# Reading a nanobody interface on a stress-response barrel protein

The starting nanobody covers a helix and a neighboring strand of a stress-response A/B barrel domain-containing protein from Selenastraceae. This surface is hydrophobic in the middle, with charged side chains on either flank. Every statement about binding is inferred from computed structures, and nothing is measured.

Target: MAAHVQHVVVIKFQEHTSDDQIAAFFADALEMTKHIPGITKFVHGPNCSPEGLTGDFTHAFIMSFESAAARDGYLPHDKHEEFKAKWLPSVEKIFVIDI

Starting nanobody: QVQLQESGGGSVQPGGSLTLSCAASGYTFRFDWMGWFRQAPGKENEGVAAIITRSGATTYADSVKGRFTISRDNAKDTVYLRMNSLKPEDTAIYYCASFYYDPESGRFPKYWGQGTQVTVSS

This is the structural model for those sequences.
Amino acid sequence: MAAHVQHVVVIKFQEHTSDDQIAAFFADALEMTKHIPGITKFVHGPNCSPEGLTGDFTHAFIMSFESAAARDGYLPHDKHEEFKAKWLPSVEKIFVIDI
Amino acid sequence: QVQLQESGGGSVQPGGSLTLSCAASGYTFRFDWMGWFRQAPGKENEGVAAIITRSGATTYADSVKGRFTISRDNAKDTVYLRMNSLKPEDTAIYYCASFYYDPESGRFPKYWGQGTQVTVSS
Repeated sequence: MAAHVQHVVVIKFQEHTSDDQIAAFFADALEMTKHIPGITKFVHGPNCSPEGLTGDFTHAFIMSFESAAARDGYLPHDKHEEFKAKWLPSVEKIFVIDI
Repeated sequence: QVQLQESGGGSVQPGGSLTLSCAASGYTFRFDWMGWFRQAPGKENEGVAAIITRSGATTYADSVKGRFTISRDNAKDTVYLRMNSLKPEDTAIYYCASFYYDPESGRFPKYWGQGTQVTVSS
């Protein structure tokens, strides 16, 4: 079974979110991945696309799962819910696609 | 239209306790997040405690962990902040806030209460 899932999340943070808070967001997200089964890779960064096709999104992350079942277990996982409780106030807009 | 009404603020001595309430009306069934922020004079607004409405997951600022407890009463559309072992540093205006995910815009519209004063002094 090699049906990996790429969970692609594009984010606009609230306008007054500092660079330090954004770094903390991604540091906390990385720490969360250590406690959730089936996550195989986590990459993130600011948008560096030169084409002007990103709207107002400025950051993204990609969370790779070993399977759809692993992705499905992540969504309701207690560590993911705790992360959302802390960080949702800092998010203005979000777009998600899984492939 | 969502409205949030805080109550329960007041003055207490150090070591005392207060419980704040935030009653929501309007579109409360669909809130993804409810919580408390506070602002002391001359300081930035800081998150205090929050709860994810569907799962009950909570988070607390490090400065209040072990002293404050957030809870929900779904039947009353109310969120509570029980504050124990209060310190002068907890003196602030406390604001209830809530939001939900709007799939049409991809955004999280935020709603704020008017604030309630908590004063901790000897």

Numbering is sequential along each chain, rather than by an antibody scheme. All mutations are in the binder, and target residues are marked as such. Each variant is built on and compared with the reference, the best design so far.

## Isoleucine 52 to threonine, tyrosine 101 to arginine

Is binding predicted to get worse or better with this variant?

Result: Much worse, most likely. In the reference, Ile52 rests on target Lys84 and Ala85, and Tyr101 on target Ile94. The variant cannot be placed reliably, so blaming the loss of hydrophobic surface is only an inference.

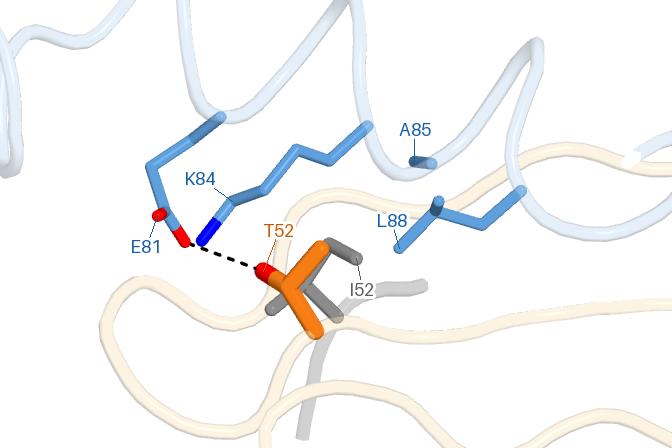
Isoleucine 52 to threonine near target Lys84 and Ala85, with old side chains gray, new ones orange and target residues blue. In every panel, a dashed line is a polar contact in that particular model; only those that persist from model to model count as bonds in the text.

## Isoleucine 52 to tyrosine, arginine 107 to methionine

Are these mutations expected to be affinity-enhancing or affinity-reducing?

Result: Expected to be strongly reducing. Methionine cannot form Arg107's salt bridges to target Asp56 and Glu92, and tyrosine adds bulk against the helix. With no dependable binding pose, either could be responsible.

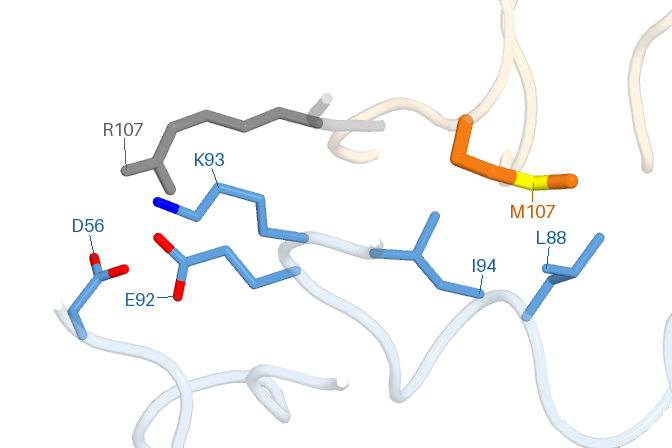
Arginine 107 to methionine, overlaid on the reference pose near target Asp56 and Glu92.

## Phenylalanine 99 to methionine, tyrosine 101 to phenylalanine

Could this pair weaken the modelled interaction?

Result: Unlikely; it should strengthen it. Met99 keeps the contacts with target Leu88 and Pro89, Phe101 stays on target Ile94, and binder Trp33 now reaches target Leu88. A flexible chain and a ring without its hydroxyl may fit this nonpolar patch more snugly. This variant becomes the reference.

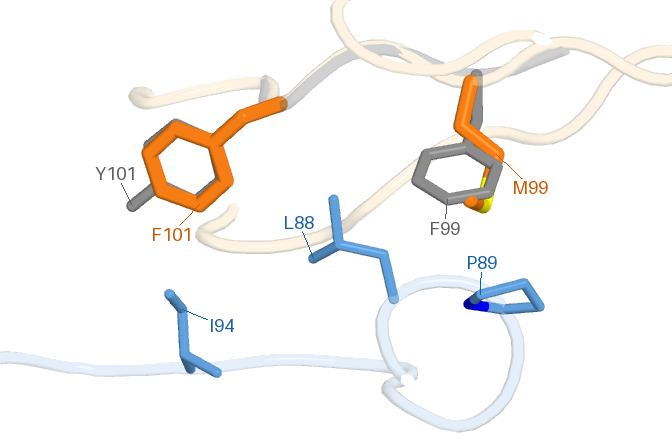
Phenylalanine 99 to methionine and tyrosine 101 to phenylalanine beside target Leu88, Pro89 and Ile94.

## Tryptophan 33 to tyrosine, methionine 99 to isoleucine

Might this variant be expected to bind more poorly?

Result: No; predicted binding is similar. Both replacements preserve the hydrophobic packing. Tyr33 lacks tryptophan's hydrogen bond to the backbone of target Ala85, but new contacts elsewhere with target Lys93 and Gln14 may compensate. The reference is unchanged.

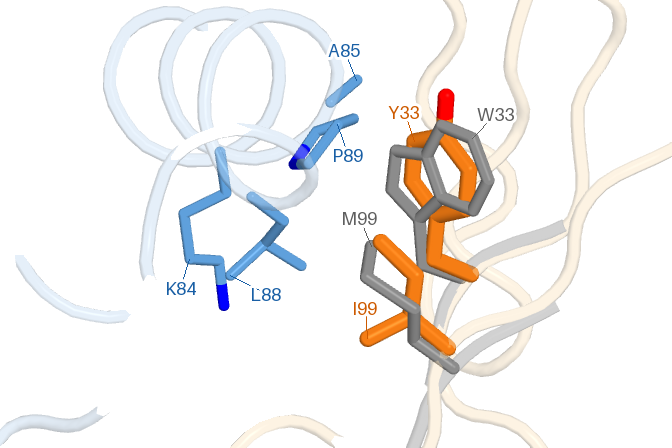
Tryptophan 33 to tyrosine and methionine 99 to isoleucine beside target Ala85, Leu88 and Pro89.

## Isoleucine 52 to arginine, lysine 110 to arginine

Does predicted binding get worse or better here?

Result: Better, most likely. Arg52 retains isoleucine's packing and adds a salt bridge to target Glu81, despite lying near the positive target Lys84. Lys110 donates a hydrogen bond to the backbone of target Pro89; arginine's broader tip also bonds to that of target Val91, and it touches target Gln14. Both mutations carry forward.

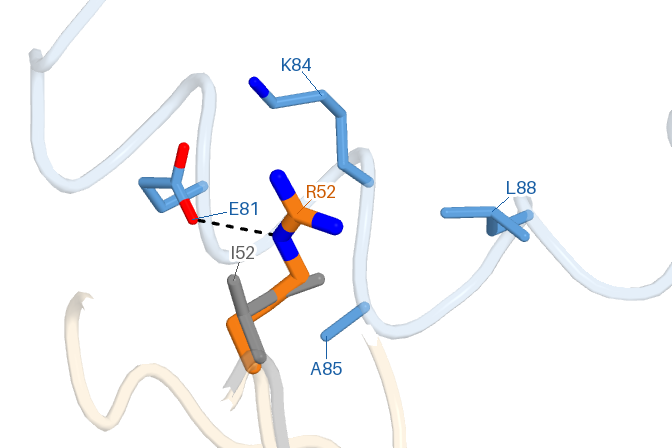
Isoleucine 52 to arginine near target Glu81, Lys84 and Ala85.

## Serine 55 to histidine, alanine 57 to arginine

Is this pair expected to enhance or reduce affinity?

Result: Expected to reduce it sharply. Arg57 gains salt bridges to target Asp78 and Glu82, while His55 loses serine's hydrogen bond to target Glu81. Larger side chains may crowd this loop against the helix; added charge pairs do not guarantee improvement.

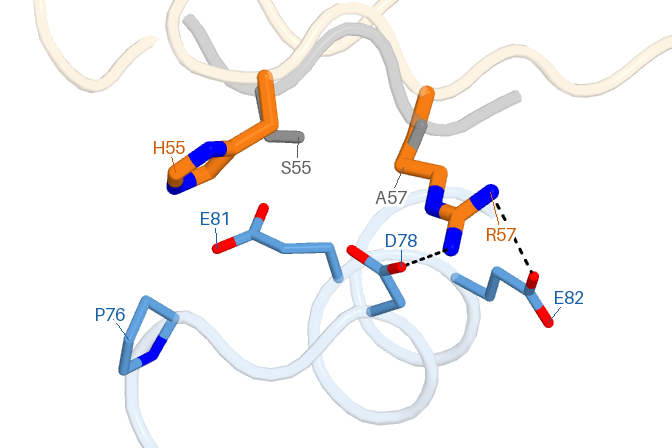
Serine 55 to histidine and alanine 57 to arginine near target Asp78, Glu81 and Glu82.

## Glycine 106 to phenylalanine, proline 109 to isoleucine

Could these mutations weaken the predicted interaction?

Result: Unlikely; they should strengthen it. Phe106 keeps glycine's backbone hydrogen bond to target Ile94 and lays a ring on target Phe95, plausibly burying more nonpolar surface. Position 109 has no stable contact before or after, though it could alter loop shape. Binder Arg52 gains packing on target Leu88, while Arg110 loses its packing on target Pro89. This is the new reference.

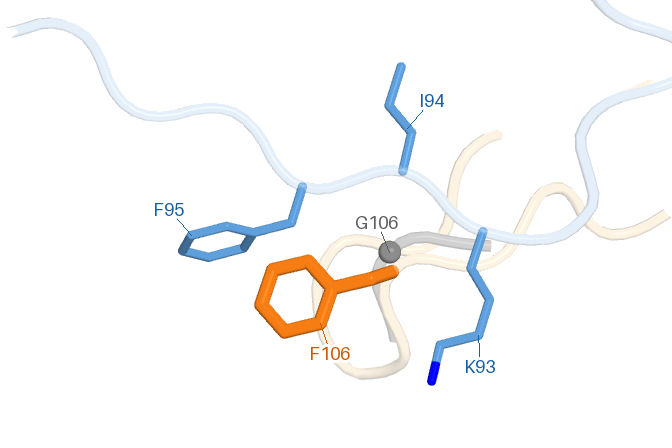
Glycine 106 to phenylalanine beside target Ile94 and Phe95.

## Threonine 58 to glycine, phenylalanine 101 to leucine

Might poorer binding be expected from this variant?

Result: Yes, poorer binding is expected. Position 58 only grazes the helix either way, and Leu101 still meets target Ile94, so the contacts offer no explanation. Glycine's flexibility or leucine's smaller surface could matter.

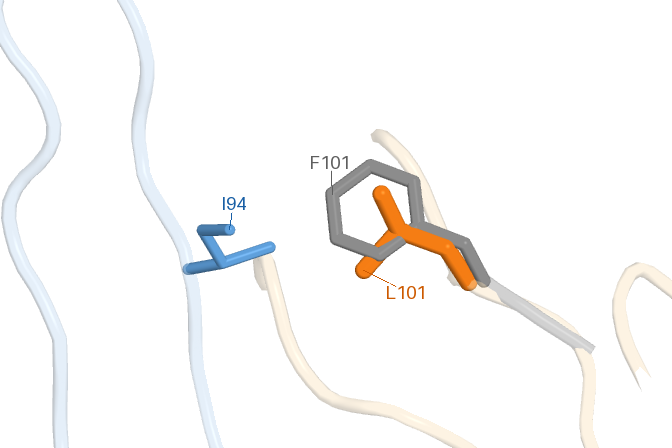
Phenylalanine 101 to leucine beside target Ile94.

## Arginine 52 to asparagine, phenylalanine 108 to isoleucine

Which way does predicted binding move?

Result: Toward much weaker binding, most likely. Asn52 trades the salt bridge to target Glu81 for a hydrogen bond and leaves target Lys84, Ala85 and Leu88. Ile108 also loses target Leu88, and binder Trp33 and Ser55 lose their hydrogen bonds. The smaller side chains seem to underfill the interface.

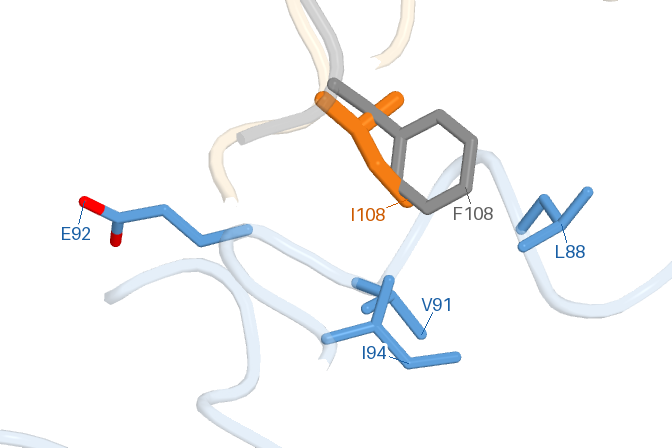
Phenylalanine 108 to isoleucine near target Leu88, Val91 and Ile94.

## Methionine 99 to phenylalanine, arginine 110 to lysine

Are these two reversions expected to enhance or reduce affinity?

Result: Expected to reduce it greatly. Arg110 in the reference hydrogen-bonds to target Gln14 and the backbone of target Leu88, Pro89 and Val91; lysine keeps only the last bond. Phe99 packs where methionine does, but binder Trp33 loses its hydrogen bond and its contact with target Pro89, perhaps nudged by the rigid ring.

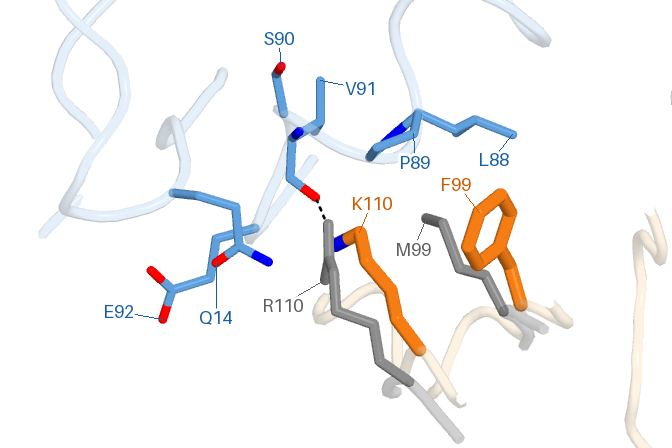
Methionine 99 to phenylalanine and arginine 110 to lysine near target Gln14, Leu88, Pro89 and Val91.

## Tryptophan 33 to isoleucine, arginine 52 to glutamate

Could this pair weaken the modelled interaction?

Result: Yes, it likely weakens it severely. Ile33 only brushes the helix that tryptophan covers. Glu52 puts a negative charge beside target Glu81, presumably turning attraction into repulsion.

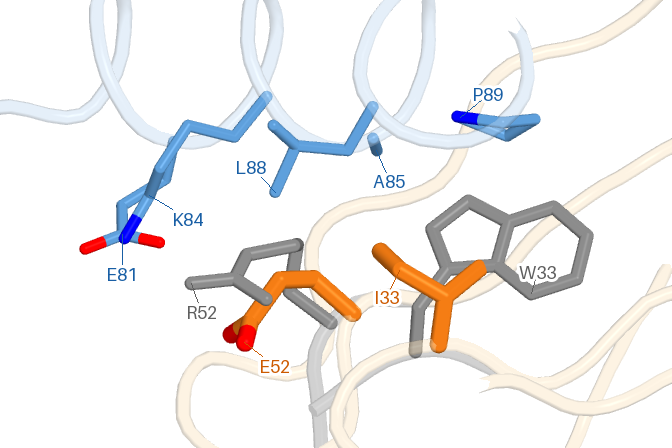
Tryptophan 33 to isoleucine and arginine 52 to glutamate near target Glu81, Ala85 and Pro89.

## Tryptophan 33 to leucine, arginine 110 to serine

Might this variant be expected to bind more poorly?

Result: Yes, far poorer binding is expected, and its placement is uncertain. Leucine lacks tryptophan's broad face and hydrogen-bond donor, while serine is probably too short to replace arginine's bonds.

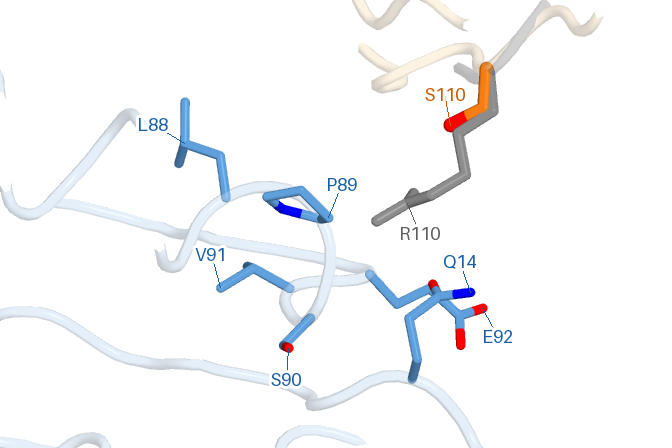
Arginine 110 to serine, overlaid on the reference pose near target Gln14, Pro89 and Val91.

## Serine 105 to valine, arginine 110 to alanine

Is binding predicted to get worse or better?

Result: Worse, most likely. Position 105 hardly meets target Lys93 with either side chain. Ala110 gives up all of arginine's stable contacts, making it the likelier cause.

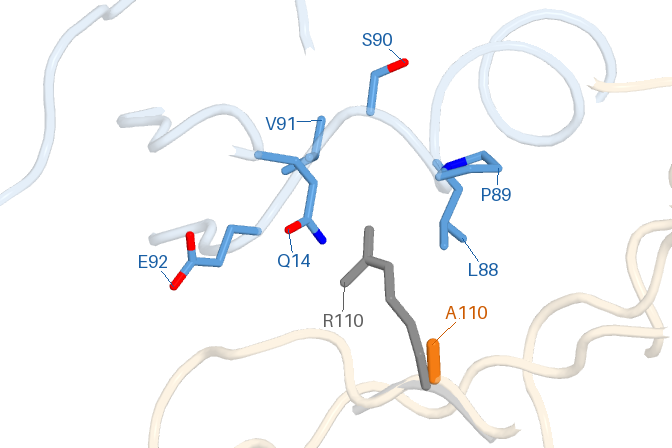
Arginine 110 to alanine near target Gln14, Leu88, Pro89 and Val91.

## Phenylalanine 106 to tryptophan, arginine 110 to threonine

Are these mutations expected to be affinity-enhancing or affinity-reducing?

Result: Expected to be strongly reducing. Trp106 still touches target Phe95 but loses the backbone hydrogen bond to target Ile94, suggesting that its larger ring shifts the loop. Thr110 holds none of arginine's contacts.

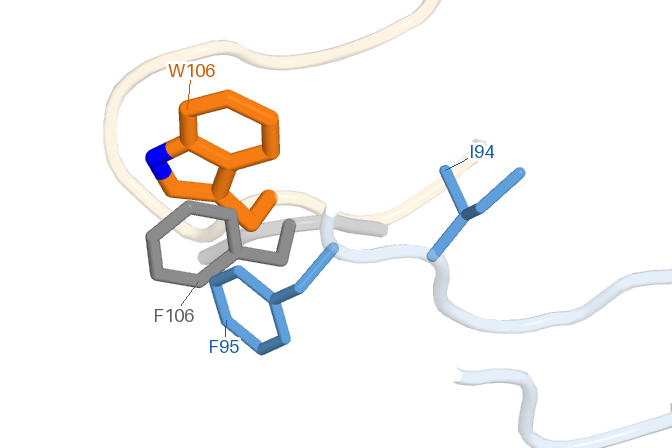
Phenylalanine 106 to tryptophan beside target Ile94 and Phe95.

## Serine 105 to arginine, phenylalanine 108 to tyrosine

Could this pair weaken the predicted interaction?

Result: Yes, probably by a wide margin. No trustworthy pose emerges, so explanations are tentative. Tyrosine may force a hydroxyl among target Leu88, Val91 and Ile94, where Phe108 sits, and Arg105 may repel target Lys93.

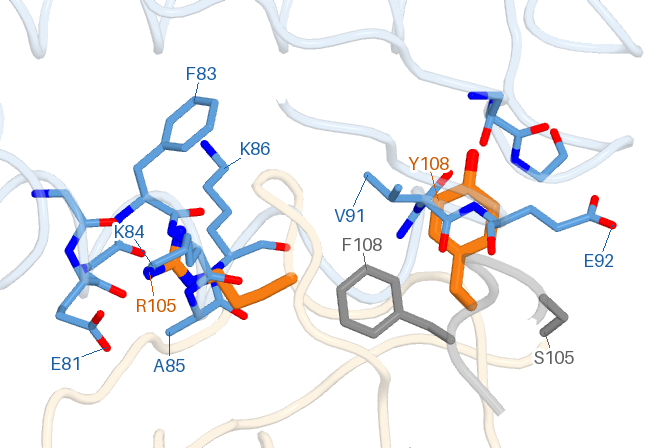
Serine 105 to arginine and phenylalanine 108 to tyrosine, overlaid on the reference pose with target residues including Lys12, Val91 and Glu92.

## Arginine 52 to histidine, threonine 59 to tryptophan

Might poorer binding be expected here?

Result: Yes, much poorer binding is expected. His52 offers target Glu81 a hydrogen bond in place of the salt bridge and no longer reaches target Lys84 or Leu88. Trp59 meets the same target residues as threonine, Ala85 and Lys86, so its bulk wins no new partner.

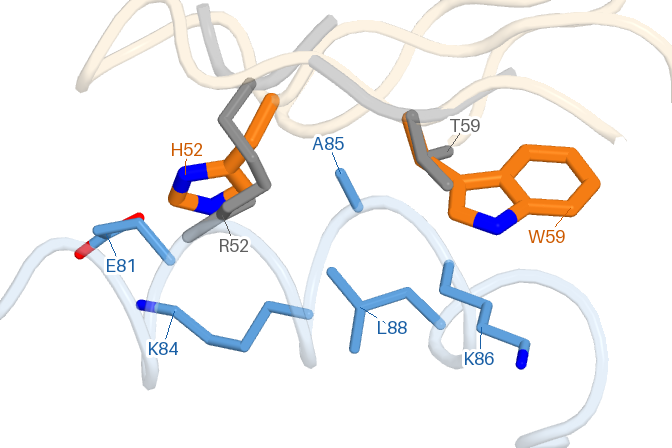
Arginine 52 to histidine and threonine 59 to tryptophan near target Glu81, Ala85 and Lys86.

## Alanine 57 to arginine, arginine 107 to leucine

Does predicted binding get worse or better with this variant?

Result: Much worse, most likely, with no reliable pose. Leucine cannot keep Arg107's salt bridge to target Glu92, and arginine may be too large where alanine nestles against target Glu81 and Glu82.

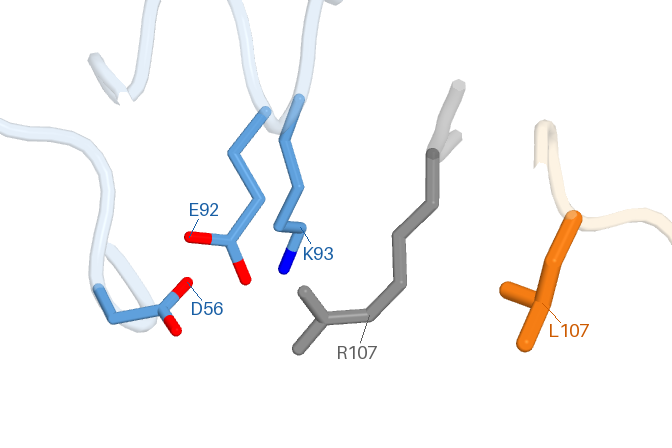
Arginine 107 to leucine, overlaid on the reference pose near target Asp56, Glu92 and Lys93.

## Arginine 52 to asparagine, serine 55 to arginine

Is this pair expected to enhance or reduce affinity?

Result: Expected to reduce it markedly. Asn52 makes only a hydrogen bond to target Glu81. Arg55 drops serine's bond to that glutamate and bonds to the backbone of target Pro76, so moving the positive charge does not restore the salt bridge.

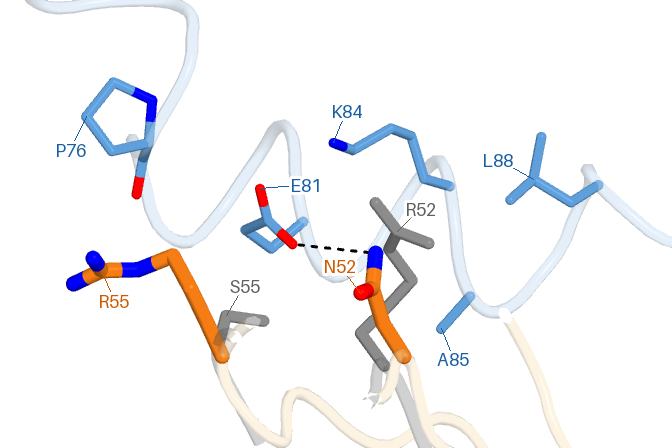
Arginine 52 to asparagine and serine 55 to arginine near target Pro76 and Glu81.

## Tryptophan 33 to methionine, arginine 52 to tyrosine

Could these mutations weaken the modelled interaction?

Result: Yes, they likely weaken it greatly. Met33 keeps tryptophan's packing partners without its hydrogen bond. Tyr52 lies against target Glu81 and Lys84 but forms no salt bridge, suggesting that packing alone cannot replace these polar links.

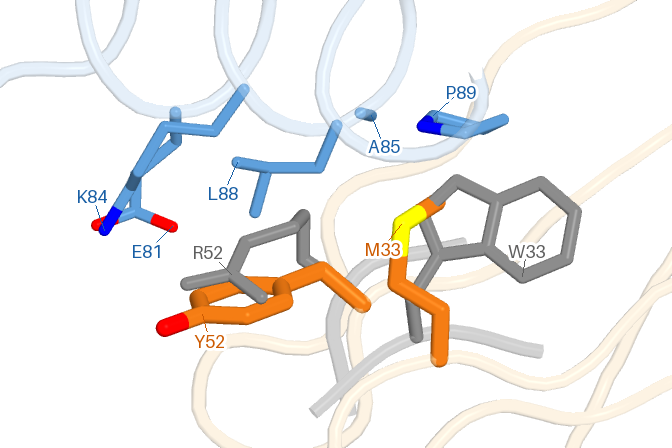
Tryptophan 33 to methionine and arginine 52 to tyrosine near target Glu81, Lys84 and Ala85.

## The best design and what the target favors

The best design carries Arg52, Met99, Phe101, Phe106, Ile109 and Arg110. It is predicted to bind far better than the starting nanobody, with a confidently modelled interface.

Final nanobody: QVQLQESGGGSVQPGGSLTLSCAASGYTFRFDWMGWFRQAPGKENEGVAAIRTRSGATTYADSVKGRFTISRDNAKDTVYLRMNSLKPEDTAIYYCASMYFDPESFRFIRYWGQGTQVTVSS

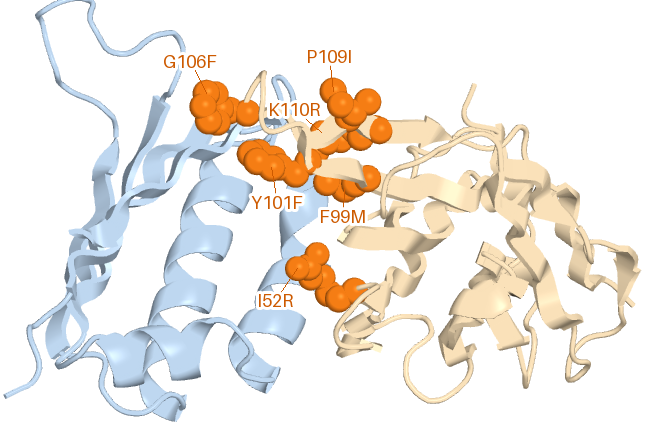
The final complex, with the target pale blue, the binder pale orange and side chains that differ from the start as orange spheres.

Because mutations come in pairs, preferences at single positions remain inferences. The predictions favor hydrophobic cover over target Ala85, Leu88, Pro89, Val91, Ile94 and Phe95. The binder supplies it with a large aromatic at 33, methionine at 99 and phenylalanines at 101, 106 and 108. Tyr33 with Ile99 serves about equally well.

Around that center, the predictions favor three binder arginines: Arg52 pairs with target Glu81, Arg107 pairs with target Glu92, and Arg110 hydrogen-bonds to target Gln14 and the backbone at the helix end. Small residues at binder positions 55, 57 and 59 suit the close approach to the helix, and the backbone at 106 and 108 bonds to the target strand.

The predictions argue against shortening those arginines, placing negative charge near target Glu81, putting nonaromatic residues at 33, enlarging 55, 57 or 59, and replacing the phenylalanines with smaller, bulkier or more polar side chains.